Scientist: What surface does the binder cover on this target, a Bacillales DEAD/DEAH box DNA/RNA helicase, or possibly one domain of it?

Colleague: A patch of strands and loops rich in aromatic residues, near the N-terminus and around an exposed strand edge. The structures and binding effects here, however plausible, are computed rather than measured.

Scientist: The target sequence is MYGYKTKYNTCPIFVTYHKHDEVESSINYGDEFLSSSIFKWYTRSNRTLRSEEVKKIIAAVENDINIHIFVKKDDDEGGDFYYLGEANPDQASVEQTLMQGKDNKEVPVVCMDIILKAPVEQKLYHYIKASI

The starting minibinder, 70 residues long, is DRVKREILRRYRPLLDHIADLLAENPRQKDLRLFITERISPLIIRRIRITVDPDGNYSAEVFLERVPRRQ

Folding the sequences together gives this model.
Amino acid sequence: MYGYKTKYNTCPIFVTYHKHDEVESSINYGDEFLSSSIFKWYTRSNRTLRSEEVKKIIAAVENDINIHIFVKKDDDEGGDFYYLGEANPDQASVEQTLMQGKDNKEVPVVCMDIILKAPVEQKLYHYIKASI
Amino acid sequence: DRVKREILRRYRPLLDHIADLLAENPRQKDLRLFITERISPLIIRRIRITVDPDGNYSAEVFLERVPRRQ
């Protein structure tokens, strides 16, 4: 389970924190905790600041959209996700950049810091970050 | 039980949306969502919600006492 979608005034985001090296792909590229309250996050490929999907997420507060972060430690955990709670984007952190796509082609993506309304519990935070 | 129904009611709009996303992802069979709520300084509630692609969801609720180590 990967990705996100805005519907019903909600935007659940599903992230796998540690990816297997051989399948290094554009999925979850660079997603990481900057702290127990801040999660750096990248959109799916072929997205720019002009993409309607991206605009909705950037303006989630203005659009009354609740962002929810779900994180799986690694691909070996099947369908088991930890709920990190509700979050808002830091609009000042929004940046259009590039990620490596198929066949070494770079594709546009947008990254931003997602600010959790409450910090991740320290035990869970360290569990997710711990290397496989 | 009453606590399980209250929890599912609280999360229902989100769970309905997640069930739709799960149905759009045919290789994922079902999801287990782990939610932690602090009930008091000494008690944590662990919630495990299972969501299947047919839109069925259920909850298991566990209480955990926080260790007295400070």

How do they meet?

Colleague: The binder's first helix lies over the target's Lys5 to Phe14 stretch and Phe70, while its first strand pairs with the target backbone from Gly79 to Tyr83. Each round mutates the best design so far, the parent sequence.

Scientist: What do H17R and D20S do in the helix?

Colleague: They are predicted to be tolerated, and the parent sequence stays. Arg17 still rests against the target's Lys7, Tyr8 and Thr10, but without histidine's hydrogen bonds. Ser20 gives up a salt bridge to Lys7 and a hydrogen bond to Tyr8. The contacts don't explain why this costs so little.

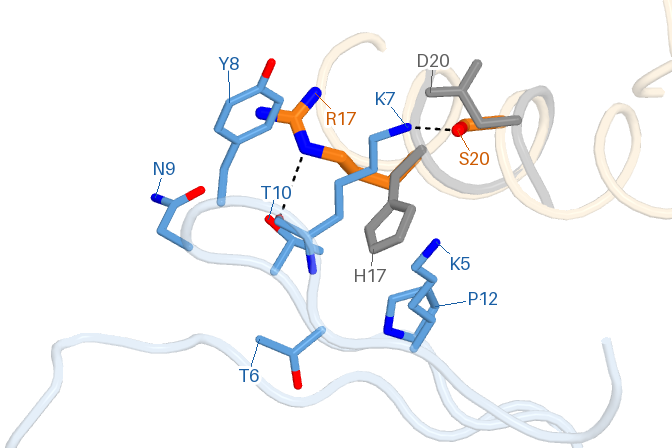
H17R and D20S near the target's Lys7, Tyr8 and Thr10, with old side chains gray, new ones orange and target residues blue. Each close-up shows one of several predicted models, with close polar atoms joined by dashes; the discussion ignores those that don't recur across predictions.

Scientist: And I35P, in the loop after the first strand?

Colleague: It comes out behind in the prediction. Ile35 lies against the target's Tyr83, which proline only grazes. Proline's short, rigid ring probably covers that tyrosine poorly.

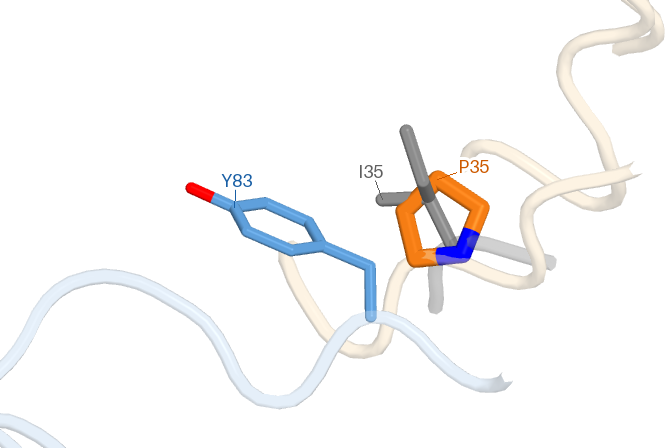
I35P beside the target's Tyr83.

Scientist: What about E24Q in the helix with R32A in the strand?

Colleague: The pair underperforms in silico. Two salt bridges disappear, from Glu24 to the target's Lys5 and from Arg32 to its Asp80. Ala32 keeps the backbone pairing with Phe81 but not Gly79. Either mutation could be responsible.

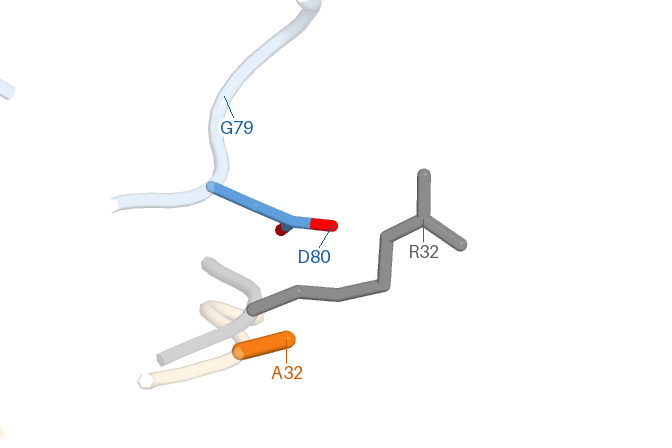
R32A near the target's Gly79 and Asp80.

Scientist: How do L14F, R27L and F34W fare?

Colleague: They are predicted to be very damaging. Phe14 in the binder's helix keeps leucine's contacts with the target's His68 and Phe70 but loses Pro12. Trp34 preserves the strand pairing and adds a hydrogen bond to Asp80, while loop position 27 has no lasting contact either way. The larger rings may fit badly, though neither is tested alone.

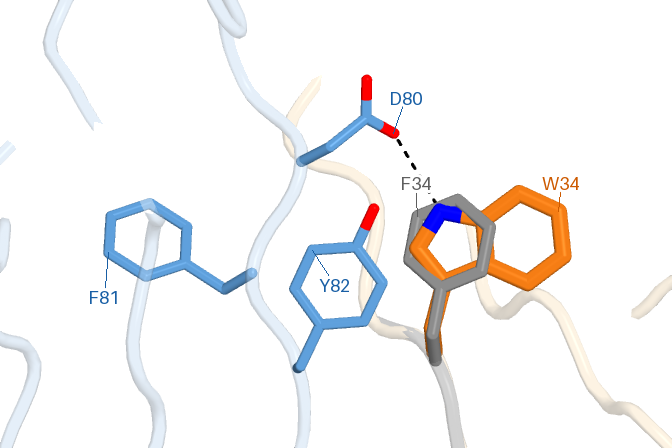
F34W beside the target's Asp80, Phe81 and Tyr82.

Scientist: Suppose the charges are conserved, with D30E and R46K?

Colleague: The prediction is essentially unchanged, so neither is kept. Strand position 30 only brushes the target's Gly79 with either acid. Lys46, in the third strand, loses arginine's salt bridge to the target's Glu121, suggesting that bridge matters little.

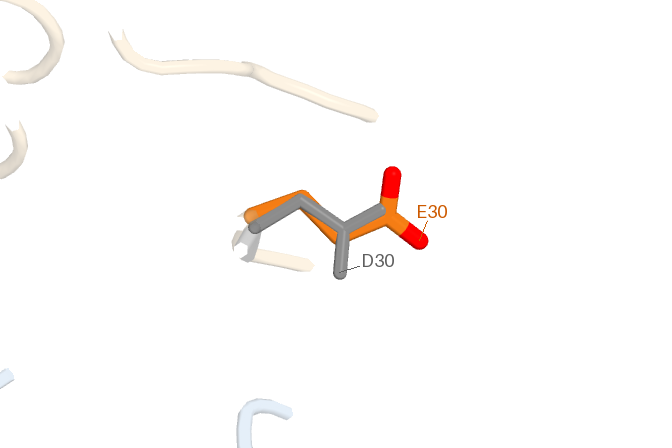
D30E, with no target residue close enough to be drawn.

Scientist: What happens with L22E, E24A and L31Q?

Colleague: The combination is computed to be unfavorable. Glu22 in the helix gains a hydrogen bond to the target's Tyr2, but Ala24 cannot pair with Lys5. In the strand, Leu31 nestles against the target's Met1, Gly79 and Phe81, whereas Gln31 makes only glancing contacts. A polar amide may suit that greasy spot poorly.

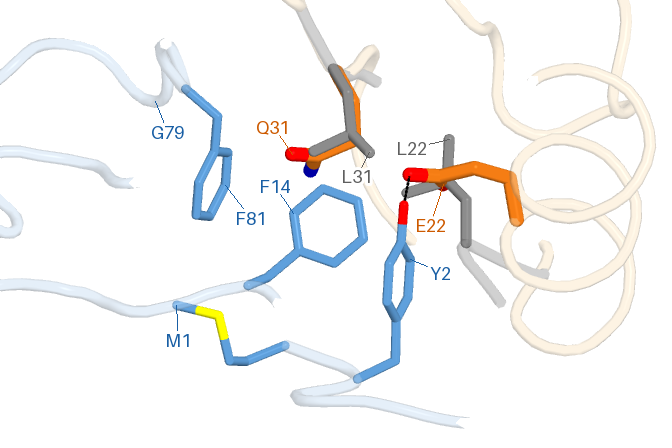
L31Q and L22E near the target's Met1, Tyr2, Phe14, Gly79 and Phe81.

Scientist: And L22M, R27I and L33R?

Colleague: They come out far behind in the prediction, with no reliable placement of the binder, so the new contacts are unknown. In the parent sequence, Leu22 and Arg27 contribute little contact, while Leu33 in the strand sits on the target's Phe70. Burying a charge there is a plausible cause, but unproven.

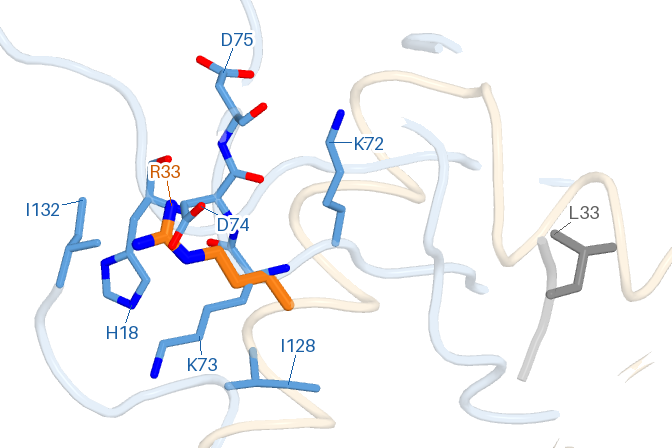
L33R, with the variant laid onto the earlier design's pose and the target's His18, Lys72 to Asp75, Ile128 and Ile132 drawn.

Scientist: What follows from D20E and R46M?

Colleague: This design outperforms in silico and becomes the parent sequence. Glu20 keeps aspartate's bonds to the target's Lys7 and Tyr8, and now also lies along Lys7, presumably thanks to its extra methylene. Met46 drops the salt bridge to Glu121, and the binder's Glu24 loses its bridge to Lys5. Glu20 offers the visible gain, but the two mutations can't be separated.

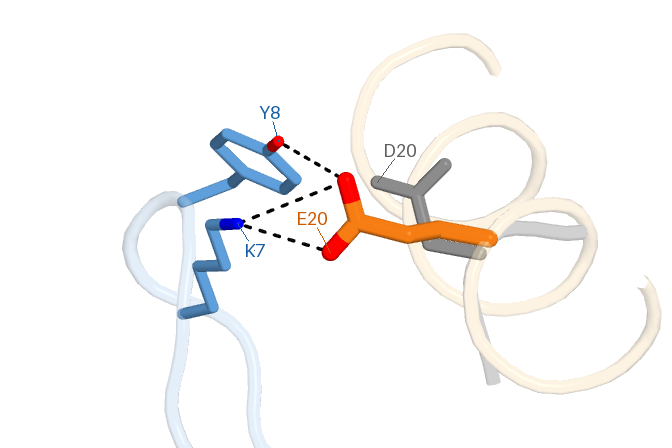
D20E beside the target's Lys7 and Tyr8.

Scientist: How about H17E with L33I?

Colleague: Together they are computed to be strongly unfavorable. Glu17 retains histidine's contacts and adds a hydrogen bond to the backbone of the target's Tyr8, and Ile33 still touches Phe70. Those contacts don't explain the drop. Partly burying an acid, or altering the branching at position 33, might.

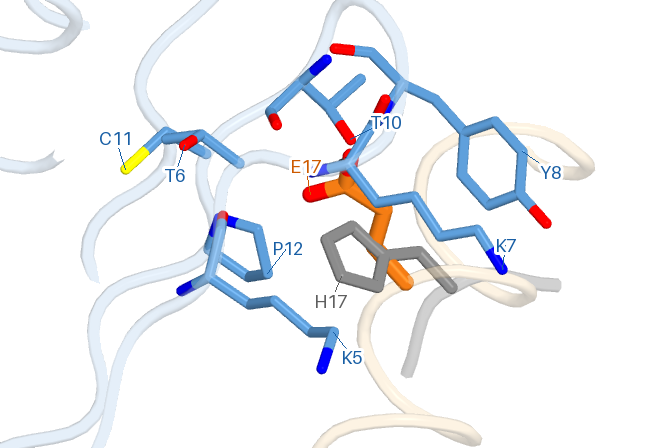
H17E among the target's Lys5 to Tyr8 and Thr10 to Pro12.

Scientist: And Y11H in the helix with L33N?

Colleague: They underperform badly in silico. Position 11 just skims the target's Tyr83 with either ring. Asn33 loses Phe70, the binder shifts, and its Arg32 loses the backbone bond to Gly79. That suggests leucine helps seat the strand.

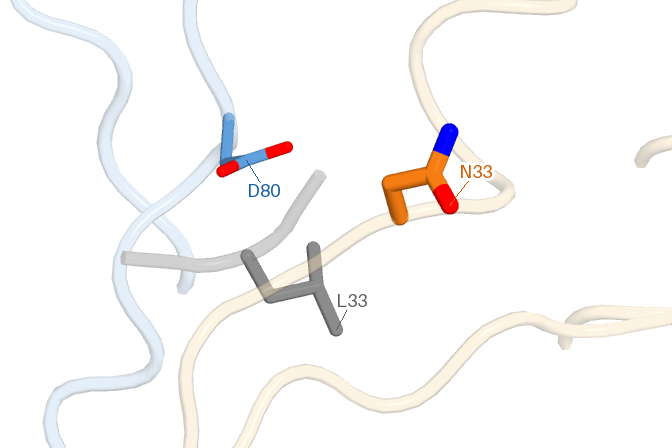
L33N near the target's Asp80, with the old binder laid onto the new pose.

Scientist: What do H17Q, E20L and L33F give?

Colleague: A design far behind in the prediction. Gln17 lacks histidine's hydrogen bonds to the target's Lys7 and Thr10, and Leu20 forfeits the polar links to Lys7 and Tyr8. Phe33 reaches both Phe70 and Phe81, but may crowd the strand. Since round one tolerates similar losses in the helix, position 33 is a suspect.

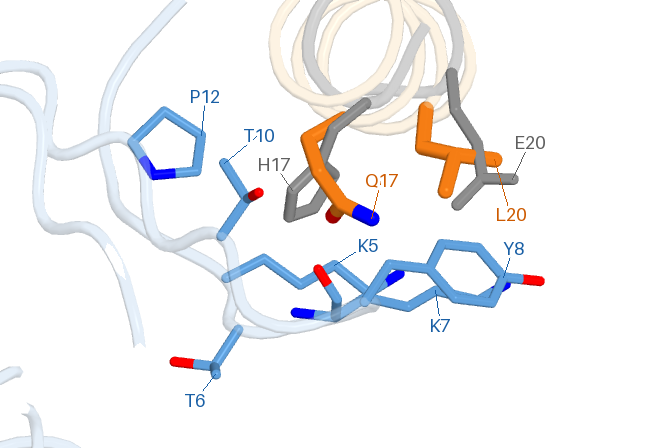
H17Q and E20L near the target's Lys5 to Tyr8, Thr10 and Pro12.

Scientist: What about H17N alone?

Colleague: It is predicted to be advantageous and is carried forward. Histidine hydrogen-bonds to the target's Thr10 and the backbone of Lys7. Asparagine keeps both bonds and adds the backbones of Lys5 and Thr10, while the binder's Glu20 gains a salt bridge to Lys5. A short, neutral amide can both donate and accept hydrogen bonds, and apparently fits here where the longer glutamine makes none.

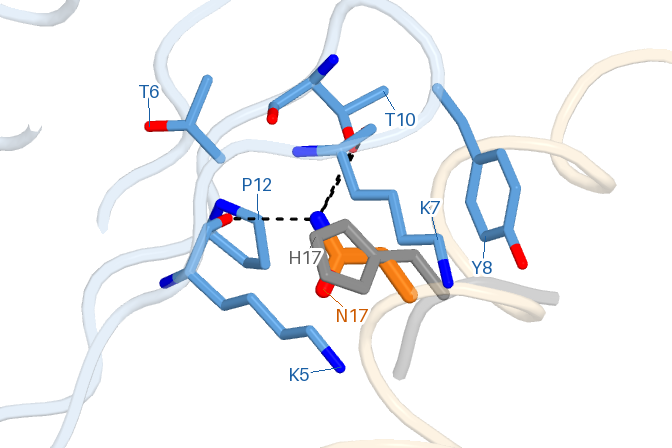
H17N beside the target's Lys5 to Tyr8, Thr10 and Pro12.

Scientist: And F34H in the strand?

Colleague: It is computed to be neutral and isn't retained this round. His34 keeps phenylalanine's backbone pairing and its contacts with the target's Asp80 and Tyr82, adding a hydrogen bond to Asp80 and packing against Phe81. The new bond may merely repay the cost of taking a polar ring out of water.

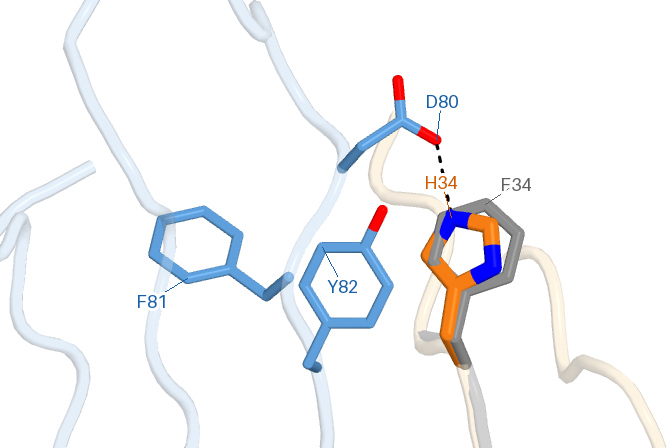
F34H beside the target's Asp80, Phe81 and Tyr82.

Scientist: Does L31I change anything?

Colleague: It is predicted to be tolerated, without displacing the parent sequence. Isoleucine keeps leucine's contacts with the target's Phe14 and Gly79 but loses Met1 and Phe81. Hydrophobic character may matter more here than exact shape.

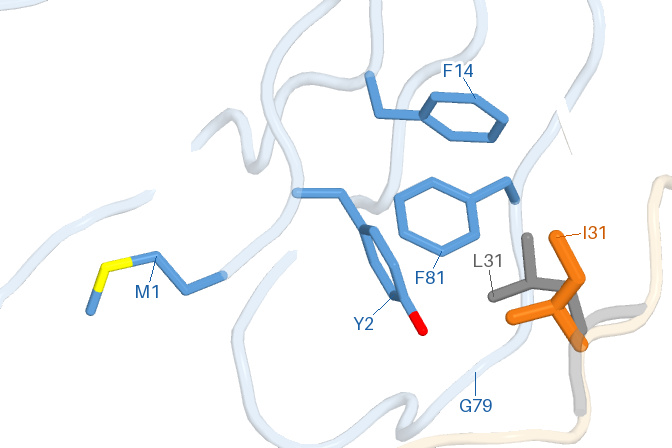
L31I near the target's Met1, Tyr2, Phe14, Gly79 and Phe81.

Scientist: What about R69L, near the binder's C-terminus?

Colleague: It comes out level in the prediction and is left out. Neither side chain at this loop position makes a lasting contact with the target.

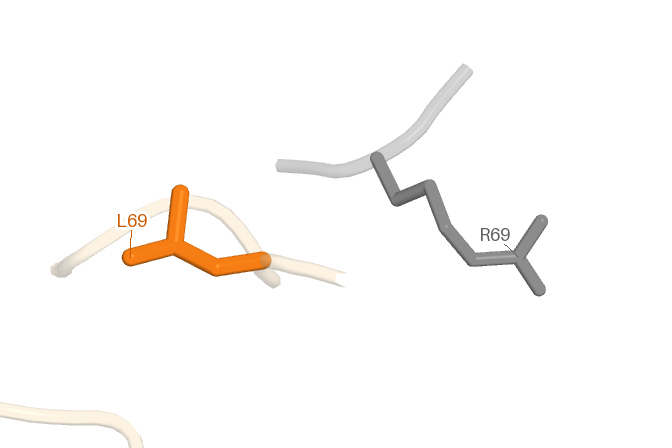
R69L, with the old binder laid onto the new pose and no target residue close enough to be drawn.

Scientist: And L21M, F34H and I35L together?

Colleague: They come out ahead in the prediction, and all are kept. Met21 in the helix touches the target's Met1, Tyr4, Lys5 and Phe14, as leucine does. His34 again bonds to Asp80, and Leu35 stays on Tyr83, now joined by the binder's Glu37. Because F34H alone is neutral, the gain probably involves a better fit at 21 or 35, or the combination.

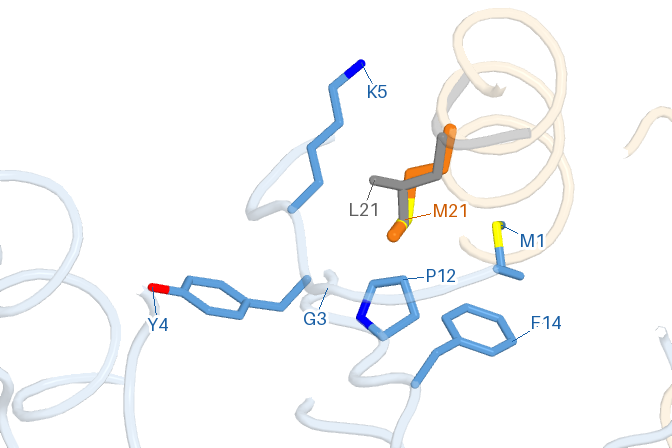
L21M among the target's Met1, Gly3, Tyr4, Lys5, Pro12 and Phe14.

Scientist: Which design is best overall?

Colleague: That one, carrying H17N, D20E, L21M, F34H, I35L and R46M. It far outperforms the starting design in silico, with a confidently modelled interface.

Its sequence is DRVKREILRRYRPLLDNIAEMLAENPRQKDLRLHLTERISPLIIRMIRITVDPDGNYSAEVFLERVPRRQ

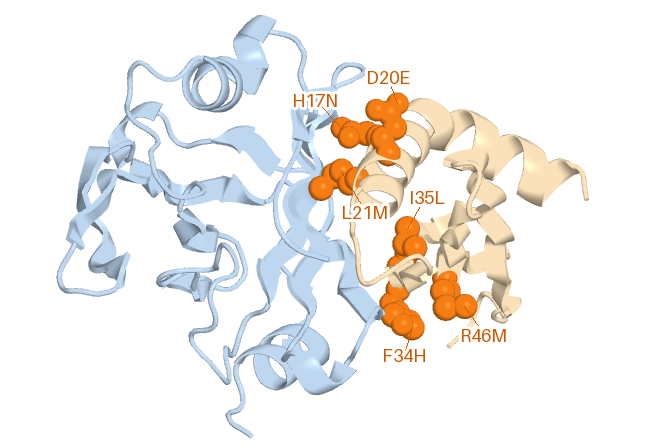
The final complex, with the target pale blue, the binder pale orange and side chains that differ from the start as orange spheres.

Scientist: So what does this target want from a binder?

Colleague: The predictions favor a hydrophobic center bordered by well-placed polar groups. In the helix, that means Leu14, Ile18 and Met21 covering the target's Pro12, Phe14, Phe70 and nearby residues. They favor a short amide at binder position 17 for the target's backbone, the one gain traced to a single mutation, and glutamates at 20 and 24 facing its Lys5 and Lys7.

Along the strand, they favor an aliphatic residue at 31, Arg32 by the target's Asp80, leucine at 33, phenylalanine or histidine at 34, and leucine or isoleucine at 35 on the target's Tyr83, with backbone pairing intact. Positions 30, 46 and 69 look permissive.

Above all, they argue against replacing Leu33: every design that does so falls far behind, although each carries other mutations. Proline at 35 is disfavored on its own, and, less certainly, so are glutamine at 31, bigger rings at 14 and 34, and removing the charges at 24 and 32.